# Designing a minibinder for ribosomal protein bL9

The target is bacterial large ribosomal subunit protein bL9.

Target sequence: MMKVLLRSDVKGLGRRGDIVEVKAGFARNFLLPTGAGLVATTATETQATAMRRARDLREAQDRKAAEAQRSVIEAATVVVAARAGTNGRLFGSVTEADVVNALRTATGISLARHQIHMEEHLKDVGKASVDAQLFEGVVARVSLEIVAK

Starting binder: PEMTEEEKREFLRAFAESRQELIELYAAGGSIEELLRLNDAFFDEQYRKYPGAARFMDRVFAGVDAQ

A model of the two together, with the target as the first chain:
């Protein structure tokens, strides 16, 4: 077994800055030659500590930004105007893309469609809610008001 | 047991080919478990075929492992 400091994320093995133990053959054949890792020594362990500290700081800053966005989103009512029949049934539906557009209009916050979690698209006027994934462990509940236009 | 120069060349060629296979598999989305299995199988076969290969590899990587 050989200790290797990861210089980049390796899916299933570790994140940048982690020290992992692997068989020497794998390190020599894949991790070292691709530049994904360095042999862990006293010098590389110091570098690993600095890399982990920088990663942790960056993640803390990103989490704070995501939590601030969550506060803005959860304080807003996001209005989505859609065509509906007299029974309140939409002629189409409200999709993730519609929510992203309405959220940007209401809050100025731009999200990707994959960040909006809907089990089913919405087909009726009225109040609803969906979840928006902002960061690992930071989810905002989006309050929607679907209105007839 | 000491490897001949021809055995060293054959082993190093196979080693480079195995490396390329692992790189391509990872880029294509192969799992780390699959990469580890292939790498282990490669070295198990090569060390049986060339009894001196493990010692040769340790000598080749002595400086790299010490960094």
């Amino acid at each position: 077994m050989m200790k290797v400091l990861l210089r980049s994320d390796v899916k299933g093995l570790g994140r940048r800055g982690d020290i992992v133990e692997v068989k020497a053959g794998f390190a020599r054949n894949f991790l070292l030659p691709t530049g994904a890792g360095l042999v862990a020594t006293t010098a590389t362990e110091t570098q690993a500590t600095a890399m982990r500290r920088a990663r942790d700081l960056r993640e803390a800053q990103d989490r704070k930004a995501a939590e601030a966005q969550r506060s803005v989103i959860e304080a807003a009512t996001v209005v989505v105007a859609a065509r509906a029949g007299t029974n309140g049934r939409l002629f189409g539906s409200v999709t993730e893309a519609d929510v992203v557009n309405a959220l940007r209009t209401a809050t100025g916050i731009s999200l990707a469609r994959h960040q909006i979690h809907m089990e089913e698209h919405l087909k009726d006027v009225g109040k609803a809610s969906v979840d928006a994934q902002l960061f690992e462990g930071v989810v905002a509940r989006v309050s929607l008001e679907i209105v007839a236009k | 047991p000491e490897m001949t120069e021809e055995e060293k060349r054959e082993f190093l060629r196979a080693f480079a080919e195995s490396r390329q296979e692992l790189i391509e598999l990872y880029a294509a989305g192969g799992s780390i478990e699959e990469l580890l299995r292939l790498n282990d199988a490669f070295f198990d076969e090569q060390y049986r075929k060339y009894p001196g290969a493990a010692r040769f590899m340790d000598r080749v990587f002595a400086g790299v492992d010490a960094q």

All structures and binding outcomes here are computed predictions, and none has been checked by experiment.

## Around the target's F26, R28 and N29

Problem 1. The binder takes F to Y at position 15, L to D at 36, F to D at 61 and V to D at 64. The first three old residues rest on target N29, F26 and R28 respectively, while the fourth grazes target L32 and V39. How does the design fare?

Solution. Computed binding goes down sharply, with no reliable placement on the target. Trading three hydrophobic side chains for charges probably removes too much packing. The starting binder remains the working design.

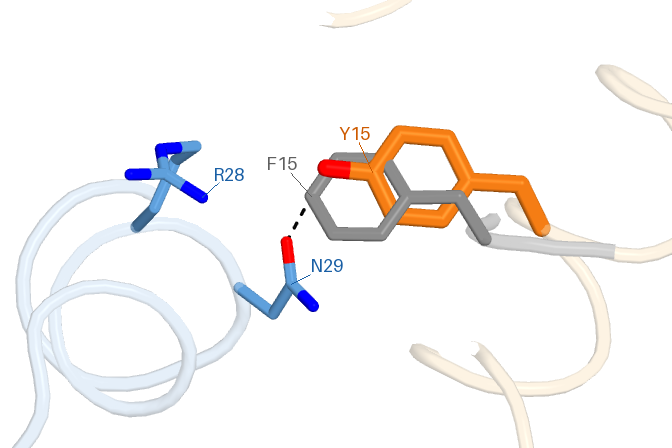
F to Y at position 15 beside target R28 and N29, with the old side chain gray, the new one orange and target residues blue. Only one of the repeated predictions is pictured each time, with dashes for its possible hydrogen bonds; the discussion ignores those that don't recur across predictions.

Problem 2. Binder Y26 touches target V10 and F30 and hydrogen-bonds to the K11 backbone, while binder L35 covers target F26 and F30. Binder N39 touches target F26 and bonds to N29, and binder F43 meets target G25 and N29. What follows from Y to R at position 26, L to I at 35, N to M at 39 and F to Y at 43?

Solution. Predicted binding is greatly reduced, and no convincing complex forms. Methionine cannot reproduce asparagine's hydrogen bonding, one possible cause among several.

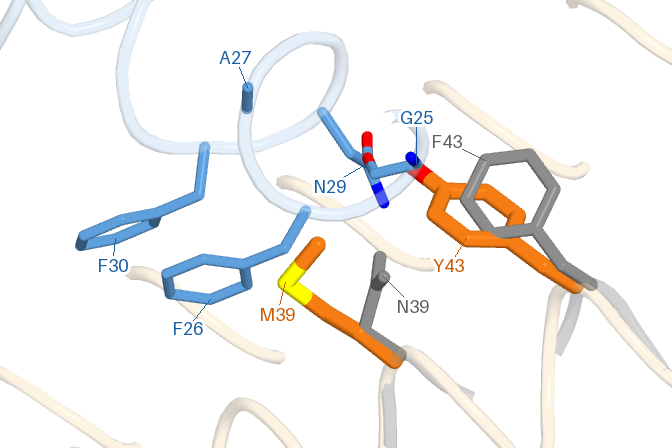
N to M at position 39 and F to Y at 43, overlaid on the earlier pose near target G25, F26 and N29.

Problem 3. This step makes L to F at position 35, which contacts target F26 and F30, and F to R at 43, which contacts target G25 and N29. What is the effect?

Solution. Computed binding goes far down, leaving no trustworthy pose. The new ring may crowd the target's phenylalanines, or arginine may bring charge to a site that suits nonpolar packing.

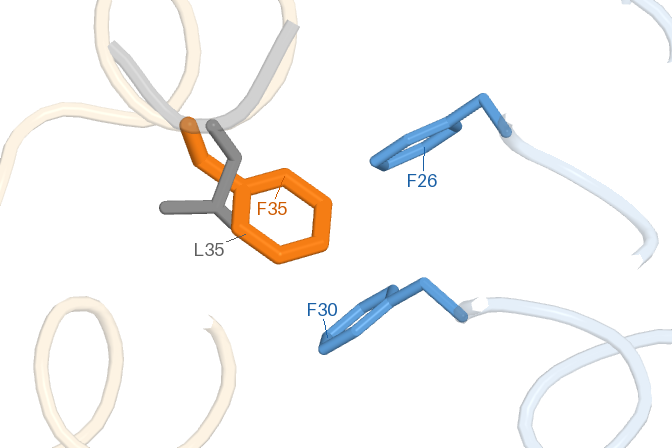
L to F at position 35, overlaid on the earlier pose beside target F26 and F30.

Problem 4. Binder R19 lies against target N29 and P33 and bonds to the N29 backbone. Target R28 forms a salt bridge with binder D58 and leans on binder F61. What happens with R to Y at position 19, D to E at 58 and F to D at 61?

Solution. Predicted binding is heavily reduced, and placement is uncertain. Glutamate preserves the charge at 58, so losing the arginine or the phenyl ring seems the likelier cause.

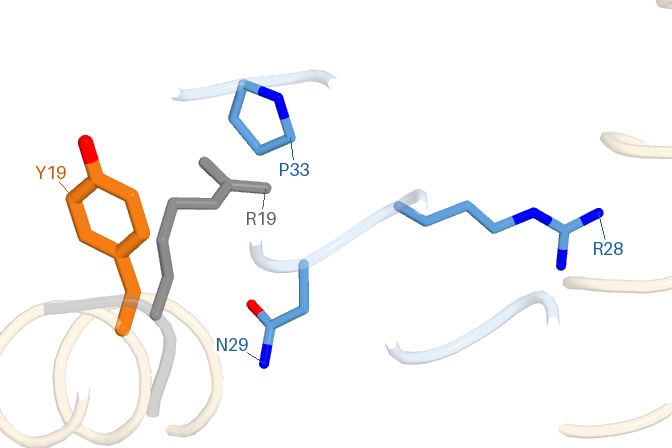
R to Y at position 19, overlaid on the earlier pose near target R28, N29 and P33.

## The target's loop from D9 to L13

Problem 5. Consider R to K at position 19, I to L at 32 and F to Y at 61. Binder R19 holds target N29 and P33, binder I32 touches target G12, L13 and F26, and binder F61 meets target R28. How do these substitutions fare?

Solution. Computed binding goes down steeply, without a dependable pose. Lysine keeps the charge but may lack the reach and geometry for arginine's hydrogen bond.

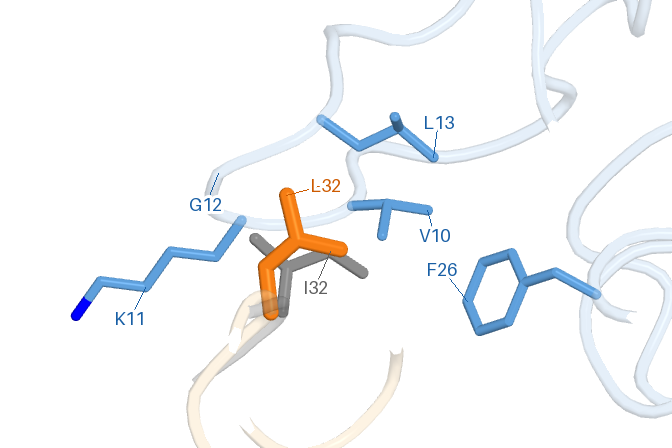
I to L at position 32, overlaid on the earlier pose beside target G12, L13 and F26.

Problem 6. Binder I32 sits on target G12, L13 and F26, and binder D65 pairs with target R28. What comes of I to Y at position 32 with D to E at 65?

Solution. Predicted binding is improved, and this becomes the working design. Both residues keep their partners. Binder Y32 adds a backbone-to-backbone hydrogen bond with target K11, and the longer E65 reaches target M2. Either gain may outweigh some packing lost elsewhere. Binder Y26 also moves its hydrogen bond from target K11 to the D9 backbone.

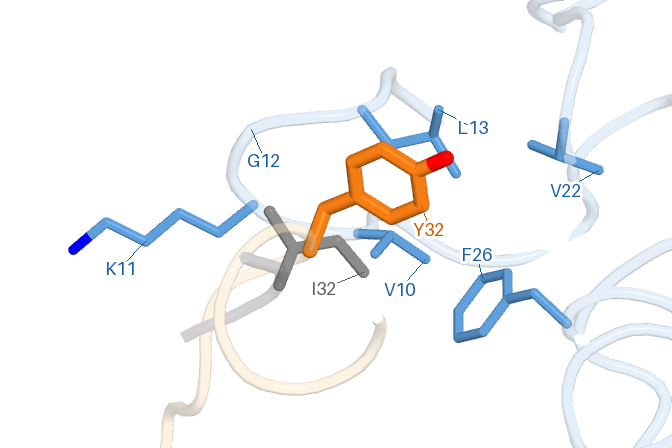
I to Y at position 32 beside target K11, G12, L13 and F26.

Problem 7. Binder Y26 contacts target D9, V10 and F30, binder Y32 spans target K11 to L13 and F26, and binder V64 brushes target L32 and V39. What about Y to R at position 26, Y to L at 32 and V to I at 64?

Solution. Computed binding goes down. Arginine keeps only target F30, leucine retains the packing without the bond to target K11, and isoleucine finds no lasting partner. A looser hold on the loop is the likely reason.

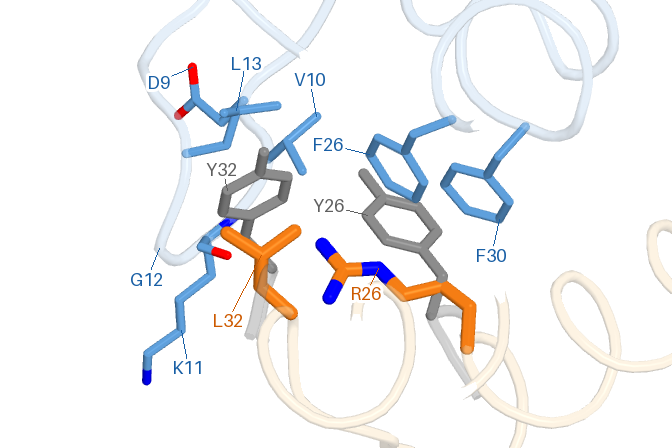
Y to L at position 32 and Y to R at 26 near target D9 to L13, F26 and F30.

Problem 8. The substitutions are S to Q at position 31, Y to M at 32, L to M at 35 and L to E at 36. Binder S31 touches target K11, binder Y32 lines the same loop, and positions 32, 35 and 36 all contact target F26. Which way does the prediction move?

Solution. Predicted binding is much reduced, with no credible docking. Placing glutamate's charge against a phenyl ring is plausibly costly, as aspartate may be in step 1.

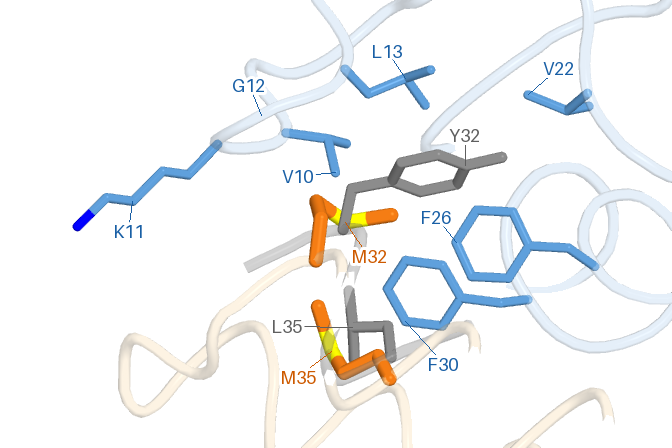
Y to M at position 32 and L to M at 35, overlaid on the earlier pose near target L13, F26 and F30.

## The residues surrounding target N29

Problem 9. Binder F15 rests against target N29, and binder F61 against target R28. What results from F to L at position 15 and F to Y at 61?

Solution. Predicted binding is reduced. Both contacts survive, and tyrosine adds a hydrogen bond to the target's R28 backbone, although binder L22 leaves target N29. These contacts do not clearly explain the decline.

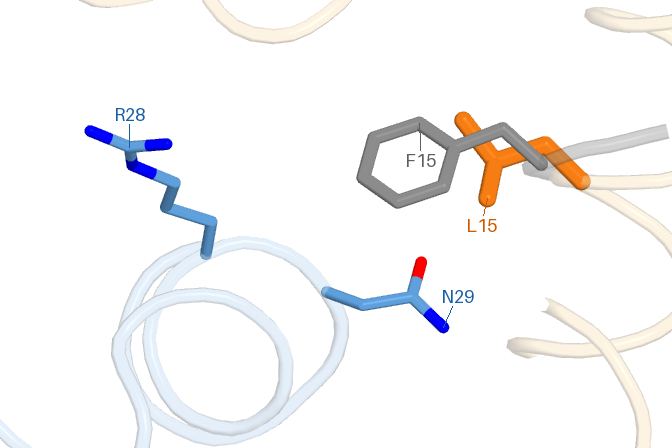
F to L at position 15 beside target R28 and N29.

Problem 10. Now F to Y at position 15, beside target N29, accompanies D to H at 40, where aspartate forms a salt bridge with target K23. What does this pair do?

Solution. Computed binding goes down by a wide margin, and the pose is unresolved. Histidine lacks the negative charge for that bridge. Tyrosine's hydroxyl may also fit poorly, though it is never tested alone.

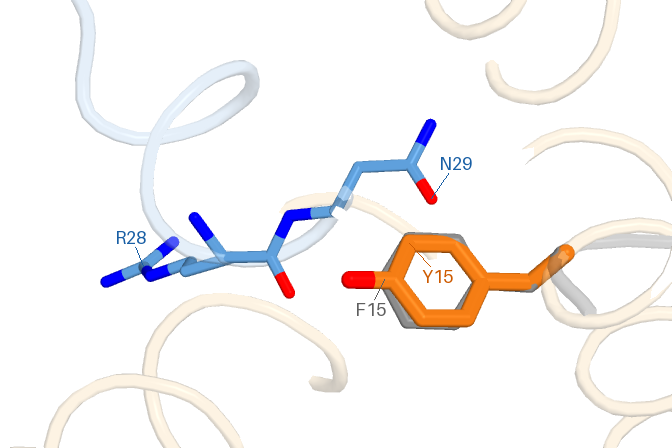
F to Y at position 15, overlaid on the earlier pose near target R28 and N29.

Problem 11. Target N29 touches binder F15 and hydrogen-bonds to binder S18, while target F26 touches binder L36. What is the result of F to M at position 15, S to D at 18 and L to F at 36?

Solution. Computed binding goes up, and the working design takes all three. Binder M15 keeps the packing and adds a backbone hydrogen bond to target N29, which also bonds to binder D18 and gains a bond from binder R19. Binder F36 meets target K23, and binder N39 now bonds to the target's G25 backbone. The richer polar network probably helps, but no single substitution can be credited.

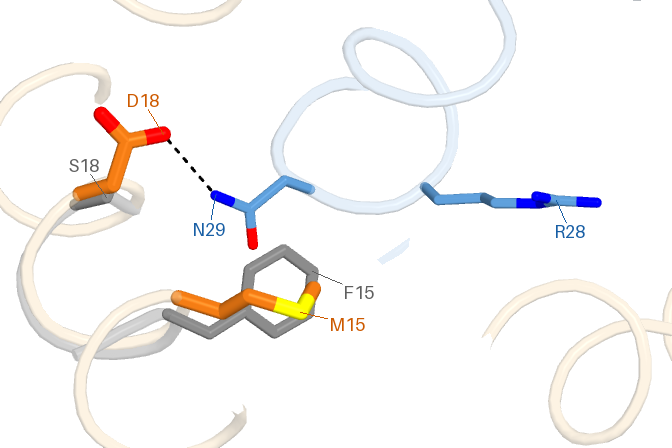
F to M at position 15 and S to D at 18 beside target R28 and N29.

Problem 12. Binder R19 bonds to target N29 and touches P33. Binder N39 bonds to target G25 and N29 and touches F26. How does the design respond to R to K at position 19 and N to E at 39?

Solution. Predicted binding is sharply reduced, with no reliable complex. The network probably suffers, since glutamate's side chain cannot donate hydrogen bonds and lysine offers fewer than arginine.

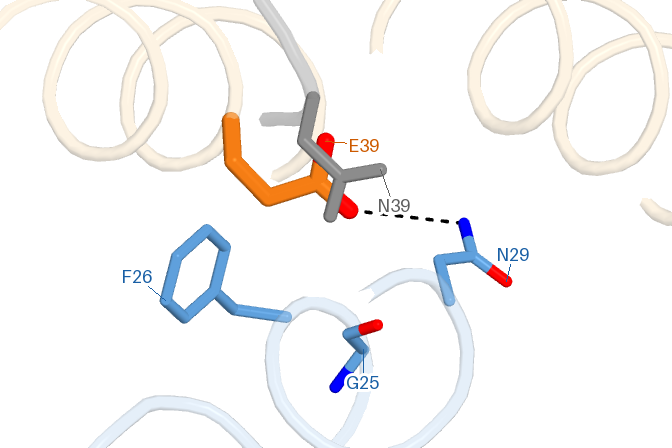
N to E at position 39 beside target G25, F26 and N29.

Problem 13. Take Y to A at position 32, F to W at 43 and F to Q at 61. The tyrosine contacts target K11 to L13, V22 and F26. Binder F43 covers target G25 and N29, and binder F61 covers target R28 and L32. What happens?

Solution. Computed binding goes far down, and no pose is convincing. Alanine and glutamine probably give up nonpolar contact, while tryptophan may be too bulky.

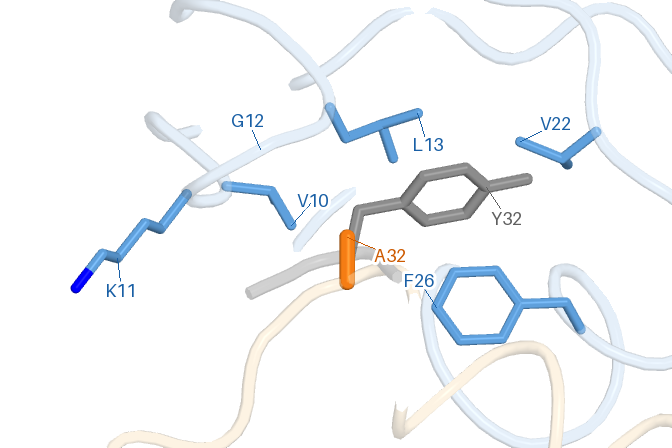
Y to A at position 32 near target V10 to L13, V22 and F26.

Problem 14. Binder N39 engages target G25, F26 and N29, whereas binder E65 now only skims target V39. What follows from N to G at position 39 and E to D at 65?

Solution. Predicted binding is greatly reduced, leaving placement uncertain. The starting binder docks with aspartate at 65, so suspicion falls on glycine, which removes the amide and tends to destabilize helices.

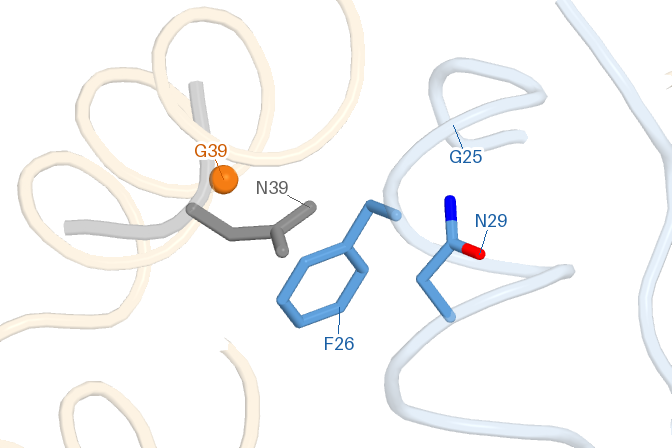
N to G at position 39 beside target G25, F26 and N29.

## The target's F26 and F30 patch and its rim

Problem 15. This step combines L to F at position 22, N to H at 39, D to Y at 58 and F to Y at 61. The leucine touches target F30, and the asparagine target G25, F26 and N29. The aspartate pairs with target R28, and the phenylalanine meets target R28 and L32. What is the outcome?

Solution. Computed binding goes down steeply, with no dependable arrangement. Larger side chains may crowd the interface, and tyrosine at 58 cannot keep the salt bridge.

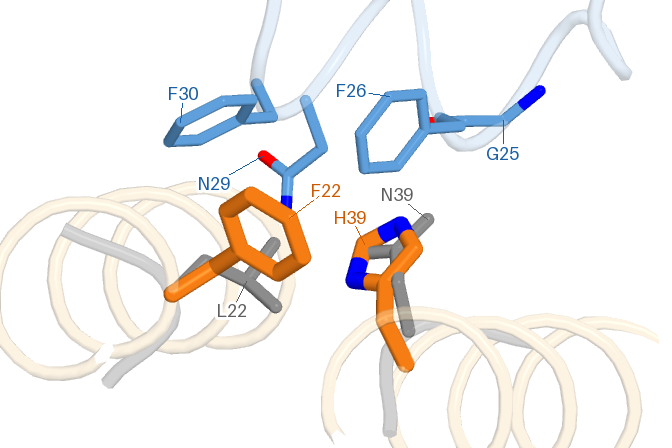
N to H at position 39 and L to F at 22, overlaid on the earlier pose near target F26, N29 and F30.

Problem 16. Binder S31 touches target K11, and binder L35 target F26 and F30. Binder F43 covers target G25 and N29, and binder E65 grazes target V39. What about S to Y at position 31, L to M at 35, F to L at 43 and E to L at 65?

Solution. Predicted binding is reduced. Positions 31 and 35 keep their partners and binder L65 settles on target V39, but the smaller binder L43 misses target N29. Binder M15 loses its hydrogen bond and binder D40 its salt bridge. Together these losses may outweigh the new packing.

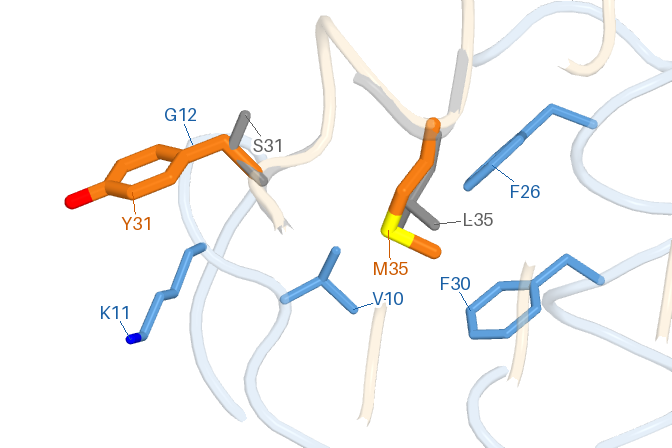
L to M at position 35 and S to Y at 31 near target K11, F26 and F30.

Problem 17. Binder Y32, L35 and N39 surround target F26, also reaching the target's loop, F30 and N29 respectively. Binder F61 contacts target R28 and L32. What comes of Y to L at position 32, L to V at 35, N to M at 39 and F to Y at 61?

Solution. Computed binding goes down heavily, without a credible pose. Variants with binder L32 or Y61 still dock in steps 7 and 9, which points tentatively to the lost amide or the shorter valine.

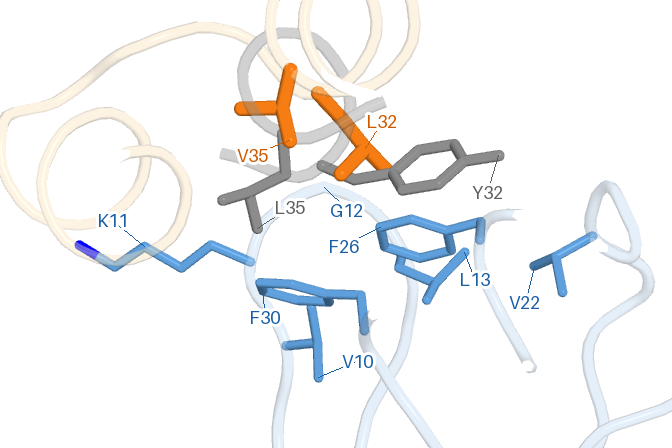
Y to L at position 32 and L to V at 35 near target L13, F26 and F30.

Problem 18. Binder I23 touches target T34, and binder Y32 contacts target K11 to L13, V22 and F26. Binder L38 and F56 have no lasting target partners. What results from I to M at position 23, Y to I at 32, L to K at 38 and F to Y at 56?

Solution. Predicted binding is improved, and all four enter the working design. Binder M23 reaches target F30 as well as T34. Binder I32 keeps target G12, L13 and F26, while binder Y26 bonds to the target's K11 backbone again and binder F36 shifts onto target V22. Methionine's reach may help, though the more polar residues at 38 and 56 could contribute indirectly.

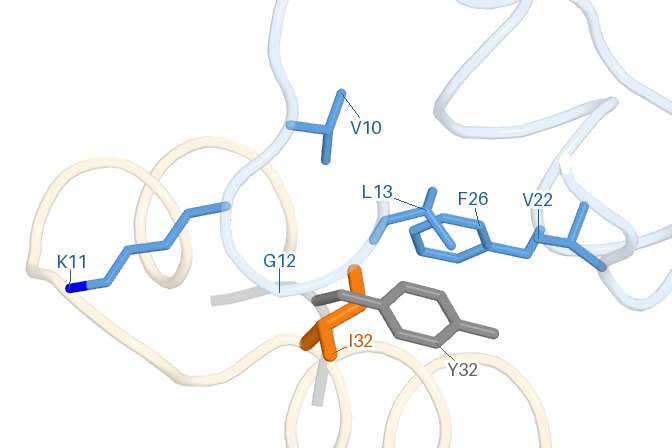
Y to I at position 32 beside target G12, L13 and F26.

## The whole interface

The best design comes from step 18, with predicted binding greatly improved over the start. It carries M15, D18, M23, F36, K38, Y56 and E65, with position 32 back to isoleucine.

Final binder: PEMTEEEKREFLRAMAEDRQELMELYAAGGSIEELFRKNDAFFDEQYRKYPGAARYMDRVFAGVEAQ

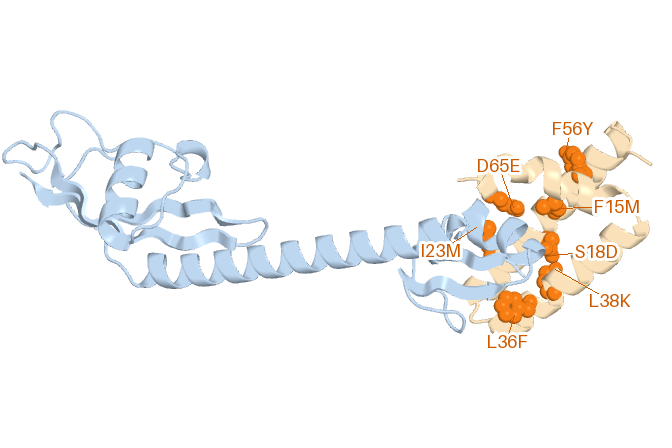
The final complex, with the target pale blue, the binder pale orange and side chains that differ from the start as orange spheres.

The predictions favor hydrophobic cover for target F26 and F30, supplied by binder L22, M23, Y26, I32, L35 and F36. Along the target's loop, they favor a hydrogen-bonding tyrosine at position 26 and either isoleucine or tyrosine at 32.

Around target G25 and N29, they favor hydrogen bonds from binder D18, R19 and N39, flanked by methionine at 15 and phenylalanine at 43. Acids at binder positions 40, 58 and 65 complement target K23 and R28, while binder M57 and F61 give that arginine a nonpolar surface.

Because substitutions always come in groups, the cautions are inferences. The predictions disfavor replacing binder R19, N39 or F43, putting acids at 36 or 61, placing tyrosine at 15, and giving up the salt bridges at 40 and 58.